The target is the HSP18 transcriptional regulator from Actinomycetes.

Target sequence: MTSDYDTVRATAAQPGTANEVLAALMLLRQLRDELSGWEPQLIEAARALGTSWADLAPALGVASRQAAERRYLRVRRTDDPGTGDERVQAERDRRAGDKAVTAWARENAAVLRVLAAQVGPHDPGVQDALGHTDAAALLGPLADAAPNLREGHPGLAGQINAIGRQTEQLRLDAQQRRTAL

Starting minibinder sequence: GMTYEDFLEKLSDFLREVYNDPEDFDEDEAVFAVLDFSDAQWDAFMAFIKENGIPDDIYDRFMDKIIRR

All structures and binding outcomes here are computed predictions, not laboratory measurements.

The first candidate changes Y to Q at position 59, in the binder's fourth helix, and is a better predicted binder than the start. Y59 lies against the target's Q66 and hydrogen-bonds to its E69, whereas glutamine only grazes the target's R65 and E69. Nearby, the binder's L35, W42 and M63 gain contact with the target's R76, E69 and W53, respectively, while binder I67 loses its contacts with those same residues. Removing the bulky ring may let the helices settle differently against the target. This candidate becomes the current lead.

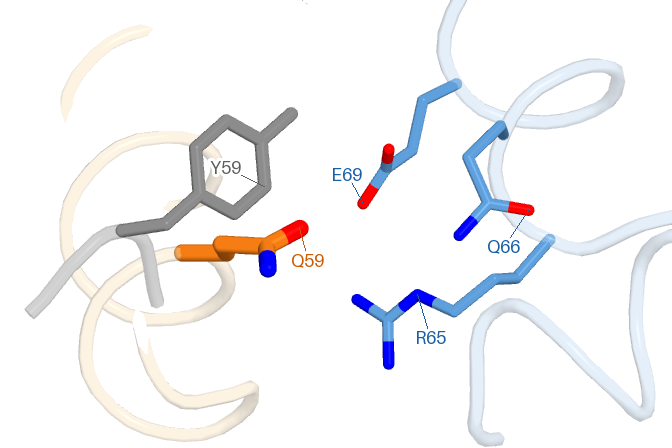
Y to Q at position 59, with the old side chain in gray, the new one in orange and target residues R65, Q66 and E69 in blue. The close-ups each come from a single predicted structure, whose polar contacts are dashed; a bond that most other predictions lack is treated as absent in the text.

Changing A to S at position 33, in the second helix, leaves predicted affinity about the same. Either side chain makes only glancing contact with the target's V88, though binder F32 comes away from target R87. Serine adds just a hydroxyl, for which there seems to be room but no use. The current lead keeps A33.

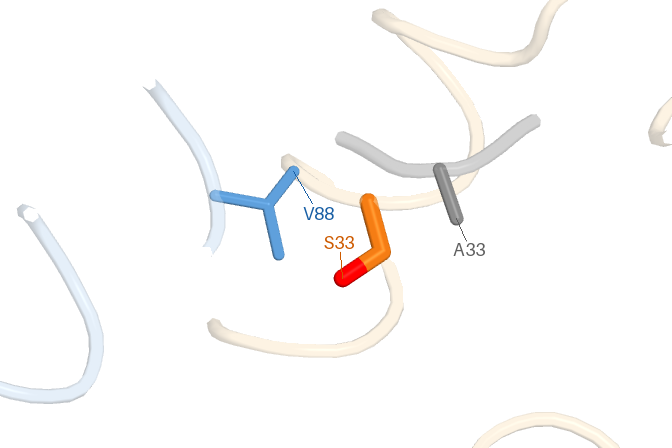
A to S at position 33, beside the target's V88.

Earlier in that helix, D to A at position 28 gives a poorer predicted binder and is set aside. The aspartate rests on the target's E91, close to a like charge, and alanine keeps the contact without the repulsion, which would ordinarily help. Far away, binder R69 loses a backbone hydrogen bond to target R76, but new contacts also form, including a salt bridge from binder R68 to target E44. These shifts do not clearly explain the result.

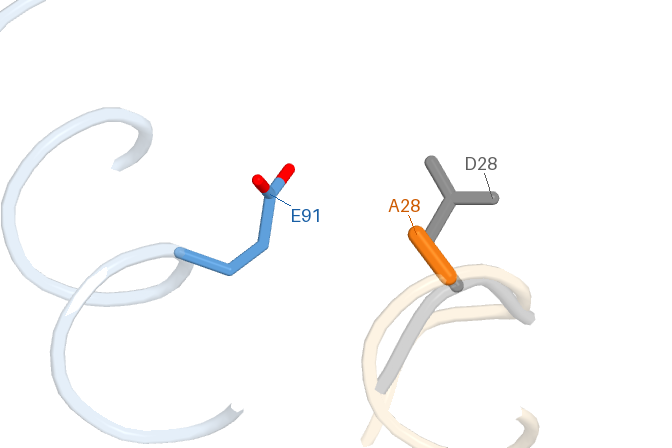
D to A at position 28, beside the target's E91.

With D to N at position 36, at the end of the second helix, predicted affinity is higher. The aspartate touches the target's G84 and makes a backbone hydrogen bond with its R77. Asparagine gives up that bond, stays against G84, and both lies along and hydrogen-bonds to the target's R87. A neutral amide is cheaper to withdraw from water than a carboxylate, which may suit this close contact even beside an arginine. N36 joins Q59 in the current lead.

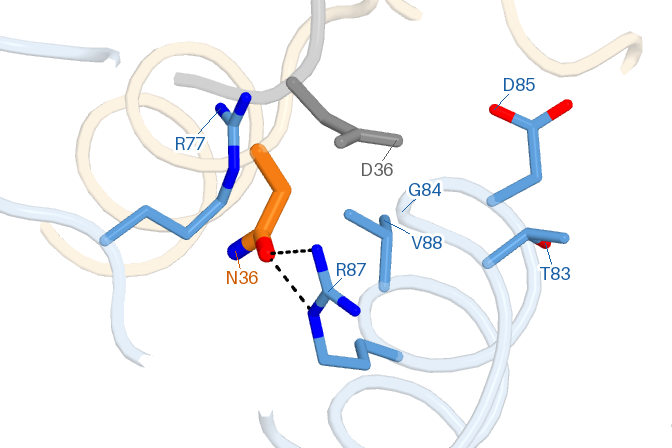
D to N at position 36, among target residues including R77, G84 and R87.

A change from E to L at position 29, in the second helix, brings a predicted loss. The glutamate lies against the target's R92 and R95 and forms salt bridges with them. Leucine still touches both, along with the target's E91, but has nothing polar to offer their charged ends. That probably accounts for the loss, which a new salt bridge from binder E23 to target R92 does not offset. E29 stays.

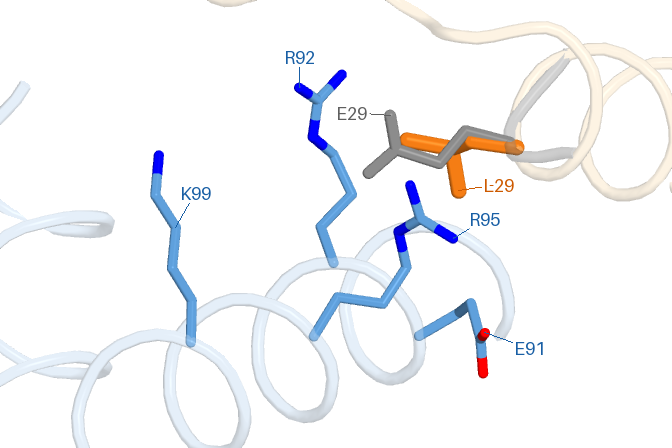
E to L at position 29, with the target's E91, R92, R95 and K99.

In the loop after the second helix, F to D at position 37 is predicted to be severely damaging, and the current lead is unchanged. F37 makes backbone hydrogen bonds with the target's R70 and R77, and aspartate retains only the latter. Its binder neighbour N36 also stops resting on the target's G84 and R87. Since F37 meets the target through its backbone, the ring may serve to hold the loop in shape, a task for which a small charged group is ill suited.

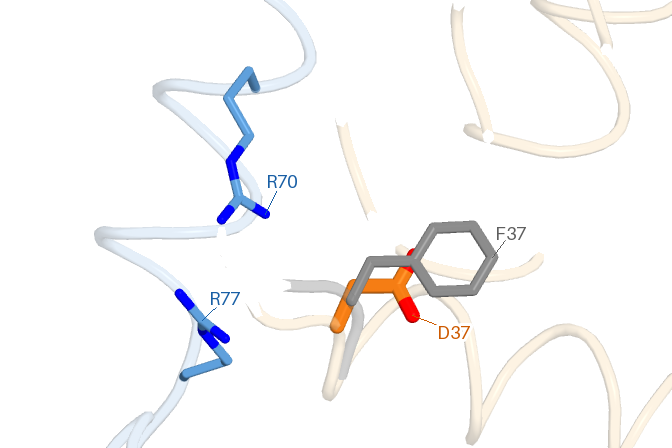
F to D at position 37, near the target's R70 and R77.

The candidate with Q to K at position 41, in the third helix, shows no appreciable change in predicted affinity. A hydrogen bond to the target's D85 becomes a salt bridge, while binder N36 loses its close packing with target R87. Either polar partner appears adequate for D85, perhaps because water competes for the charges. Q41 is retained.

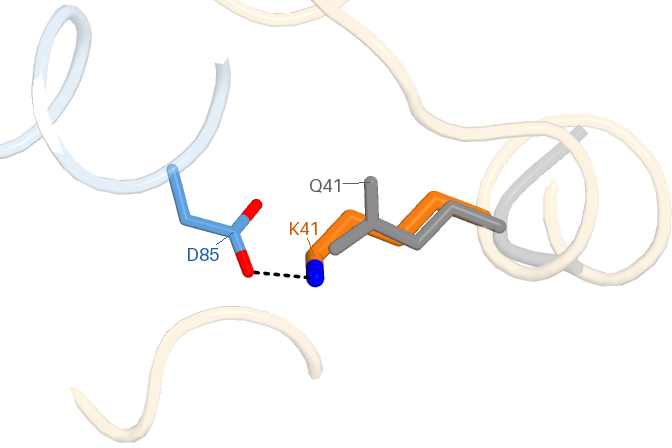
Q to K at position 41, facing the target's D85.

D to E at position 21, in the loop after the first helix, is predicted to be tolerated, without advantage. Both acids form salt bridges with the target's R92 and R178. The longer glutamate also leans on R92, while binder E23 loses its bridge to R178. With the charge preserved, the exact reach seems to matter little, and the current lead keeps D21.

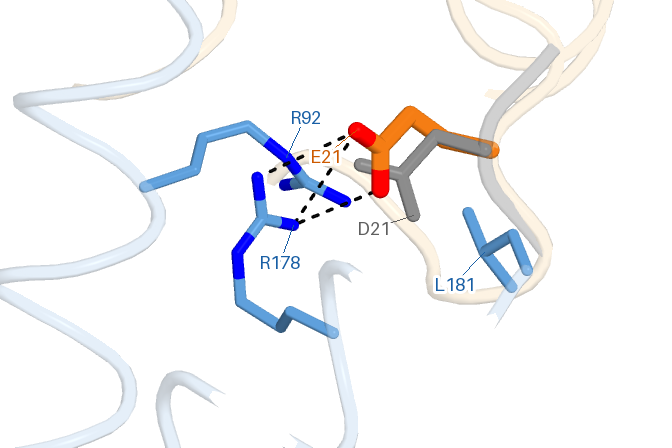
D to E at position 21, with the target's R92, R178 and L181.

Back in the second helix, A to I at position 33 makes a far poorer predicted binder and is not kept. In this comparison both side chains touch the target's V88, but with isoleucine the binder's N36 no longer sits against the target's G84 and R87. A new salt bridge between binder D43 and target R70 does not compensate. Given that serine is tolerated, size is the likely problem: a branched side chain could prop this end of the helix away from the target.

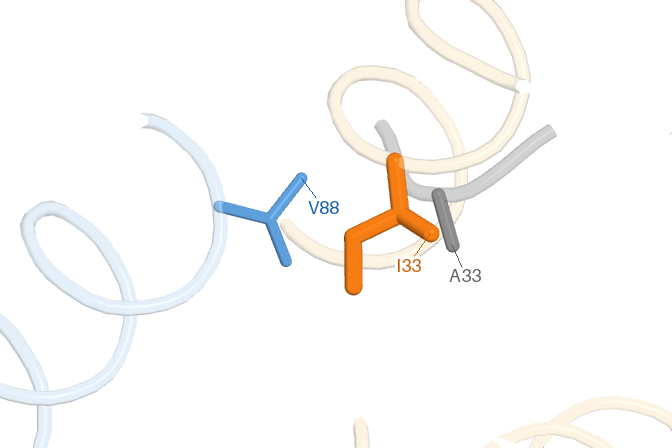
A to I at position 33, beside the target's V88.

When the change is D to K at position 60, in the fourth helix, predicted affinity is much lower. The aspartate pairs with the target's R65, although it also sits near the target's acidic E69. Lysine finds no lasting partner, and the binder shifts on the target. Binder D56 loses its own salt bridge to R65, and binder L35 and W42 part from target R76 and E69. The arginine's positive charge appears to dominate this site, so D60 stays.

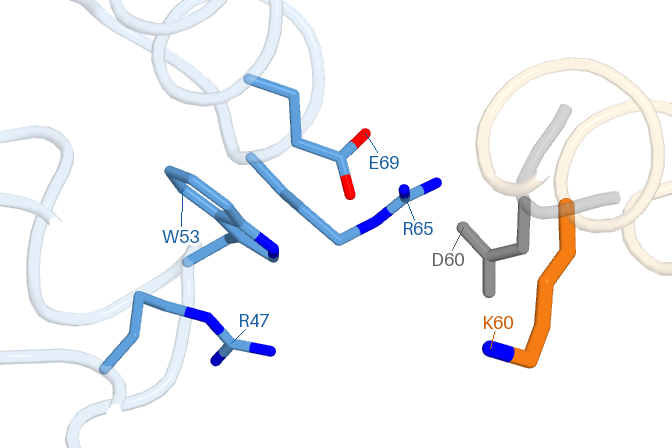
D to K at position 60, with the target's R47, W53, R65 and E69.

Changing E to Q at position 29 is predicted to be about neutral. Glutamine cannot form the glutamate's salt bridges, but it hydrogen-bonds to the target's R92 and remains against its R95. Set beside the leucine result, this suggests that a polar tip at the same reach matters more than a full charge. The current lead continues with E29.

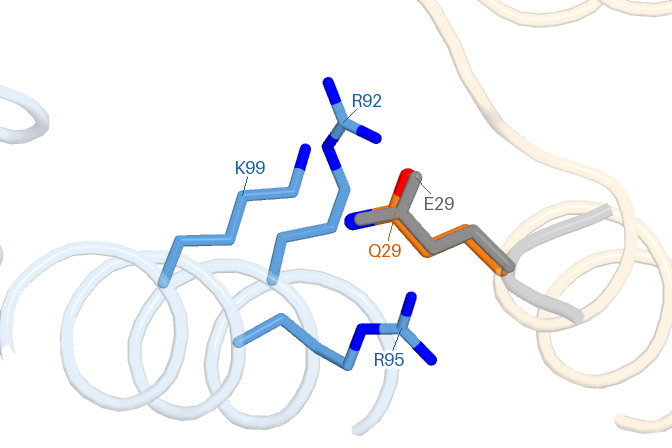
E to Q at position 29, near the target's R92, R95 and K99.

In the first helix, Y to F at position 19 yields neither a predicted gain nor a loss. Both rings cover the target's D85 and V88, so the tyrosine hydroxyl seems dispensable. Y19 remains in place.

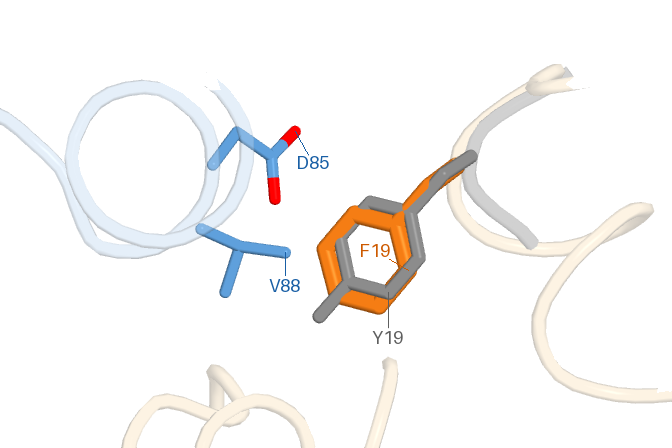
Y to F at position 19, beside the target's D85 and V88.

The candidate carrying D to L at position 21 is a poorer predicted binder and is dropped. The salt bridges to the target's R92 and R178 disappear, and leucine merely brushes those residues and the target's Q89 and L181. Binder N36 also packs less closely with target R87. As glutamate serves here and leucine falls short, the acidic group is probably what this position contributes.

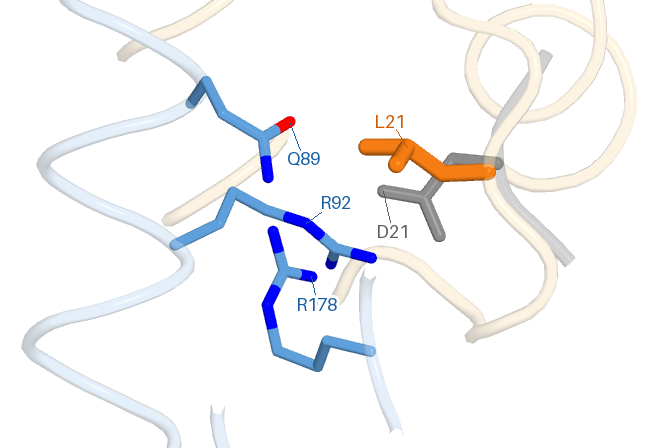
D to L at position 21, with the target's Q89, R92 and R178.

E to W at position 29 produces a large predicted loss and is not carried forward. The indole lies on the target's R92 and R95 without replacing the salt bridges. In addition, binder E23 and D24 lose their backbone hydrogen bonds to R92, and binder Y19 leaves target D85, although new salt bridges form elsewhere. The bulk of the ring may disturb the adjoining loop, which would explain why tryptophan fares worse than leucine while glutamine is tolerated.

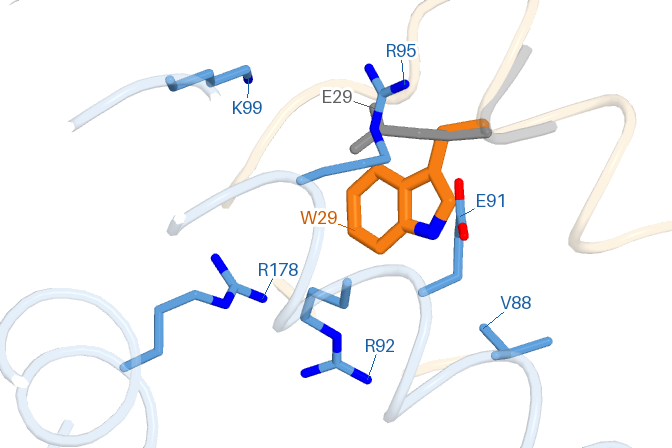
E to W at position 29, among target residues including E91, R92 and R95.

With Y to I at position 19, predicted affinity is lower, and the current lead keeps its tyrosine. Isoleucine scarcely reaches the target's D85 and V88, on which the ring rests. A new hydrogen bond from binder D21 to target Q89 and a salt bridge from binder D43 to target R70 do not make up the difference. Together with the phenylalanine result, this points to a need for the reach and flat face of an aromatic ring.

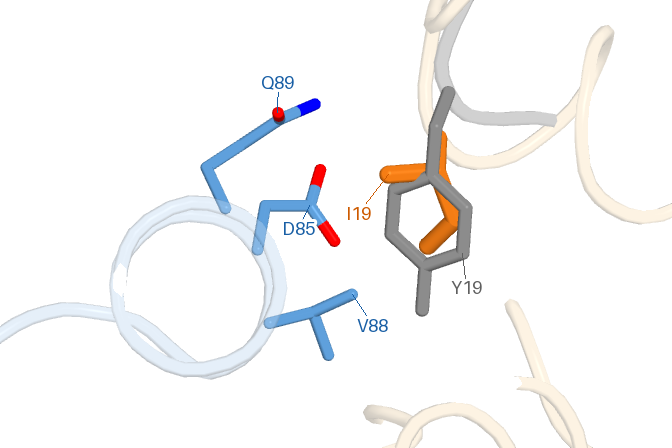
Y to I at position 19, with the target's D85, V88 and Q89.

In the third helix, W to I at position 42 is predicted to be advantageous and enters the current lead. Tryptophan contacts the target's E69, R70 and L73, while isoleucine sits against its R70, L73 and R74. Binder V34 now also reaches L73. Binder D39 trades a salt bridge with target R70 for one with R77, binder D43 takes up R70, and binder I66 loses a backbone hydrogen bond to target R76. The smaller hydrophobic side chain may let its neighbours close around L73 and pair better with the arginines.

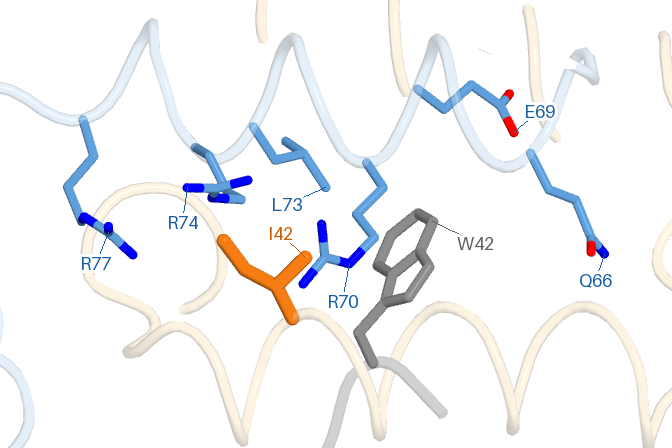
W to I at position 42, among target residues including E69, R70, L73 and R74.

The best design overall combines Y to Q at position 59, D to N at position 36 and W to I at position 42. It is a far better predicted binder than the start, and its interface is modelled with confidence.

Its sequence: GMTYEDFLEKLSDFLREVYNDPEDFDEDEAVFAVLNFSDAQIDAFMAFIKENGIPDDIQDRFMDKIIRR

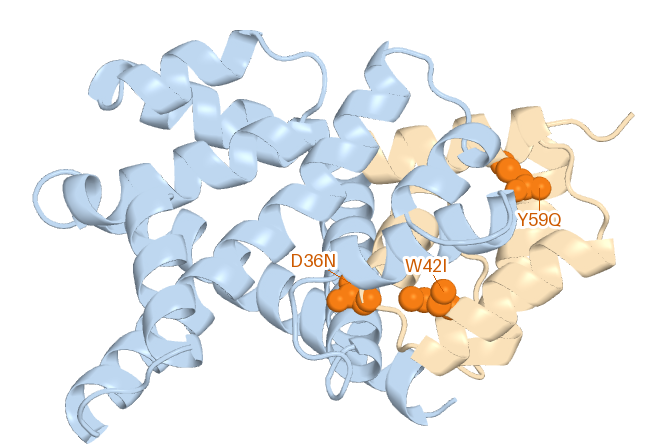
The final complex, with the target in pale blue, the binder in pale orange and the side chains that differ from the start as orange spheres.

Against this arginine-rich surface, the predictions favor acids in particular places. Binder position 21 takes D or E to meet the target's R92 and R178, and position 60 takes D to meet its R47 and R65. Elsewhere a polar group suffices: E or Q at position 29 beside the target's R92 and R95, and N in preference to D at position 36 beside its R87. Either Q or K at position 41 can partner the target's D85.

The predictions also favor a close match of size and shape. This means an aromatic ring at binder position 19 and a small residue at 33, both at the target's V88, with phenylalanine retained at 37, isoleucine over tryptophan at 42 against the target's L73, and glutamine over tyrosine at 59. They disfavor hydrophobic replacements at 21 and 29, isoleucine at 19 and, for unclear reasons, alanine at 28. The changes to avoid most, judging by predicted affinity, are a bulky ring at 29, a branched side chain at 33, an acid at 37 and a positive charge at 60.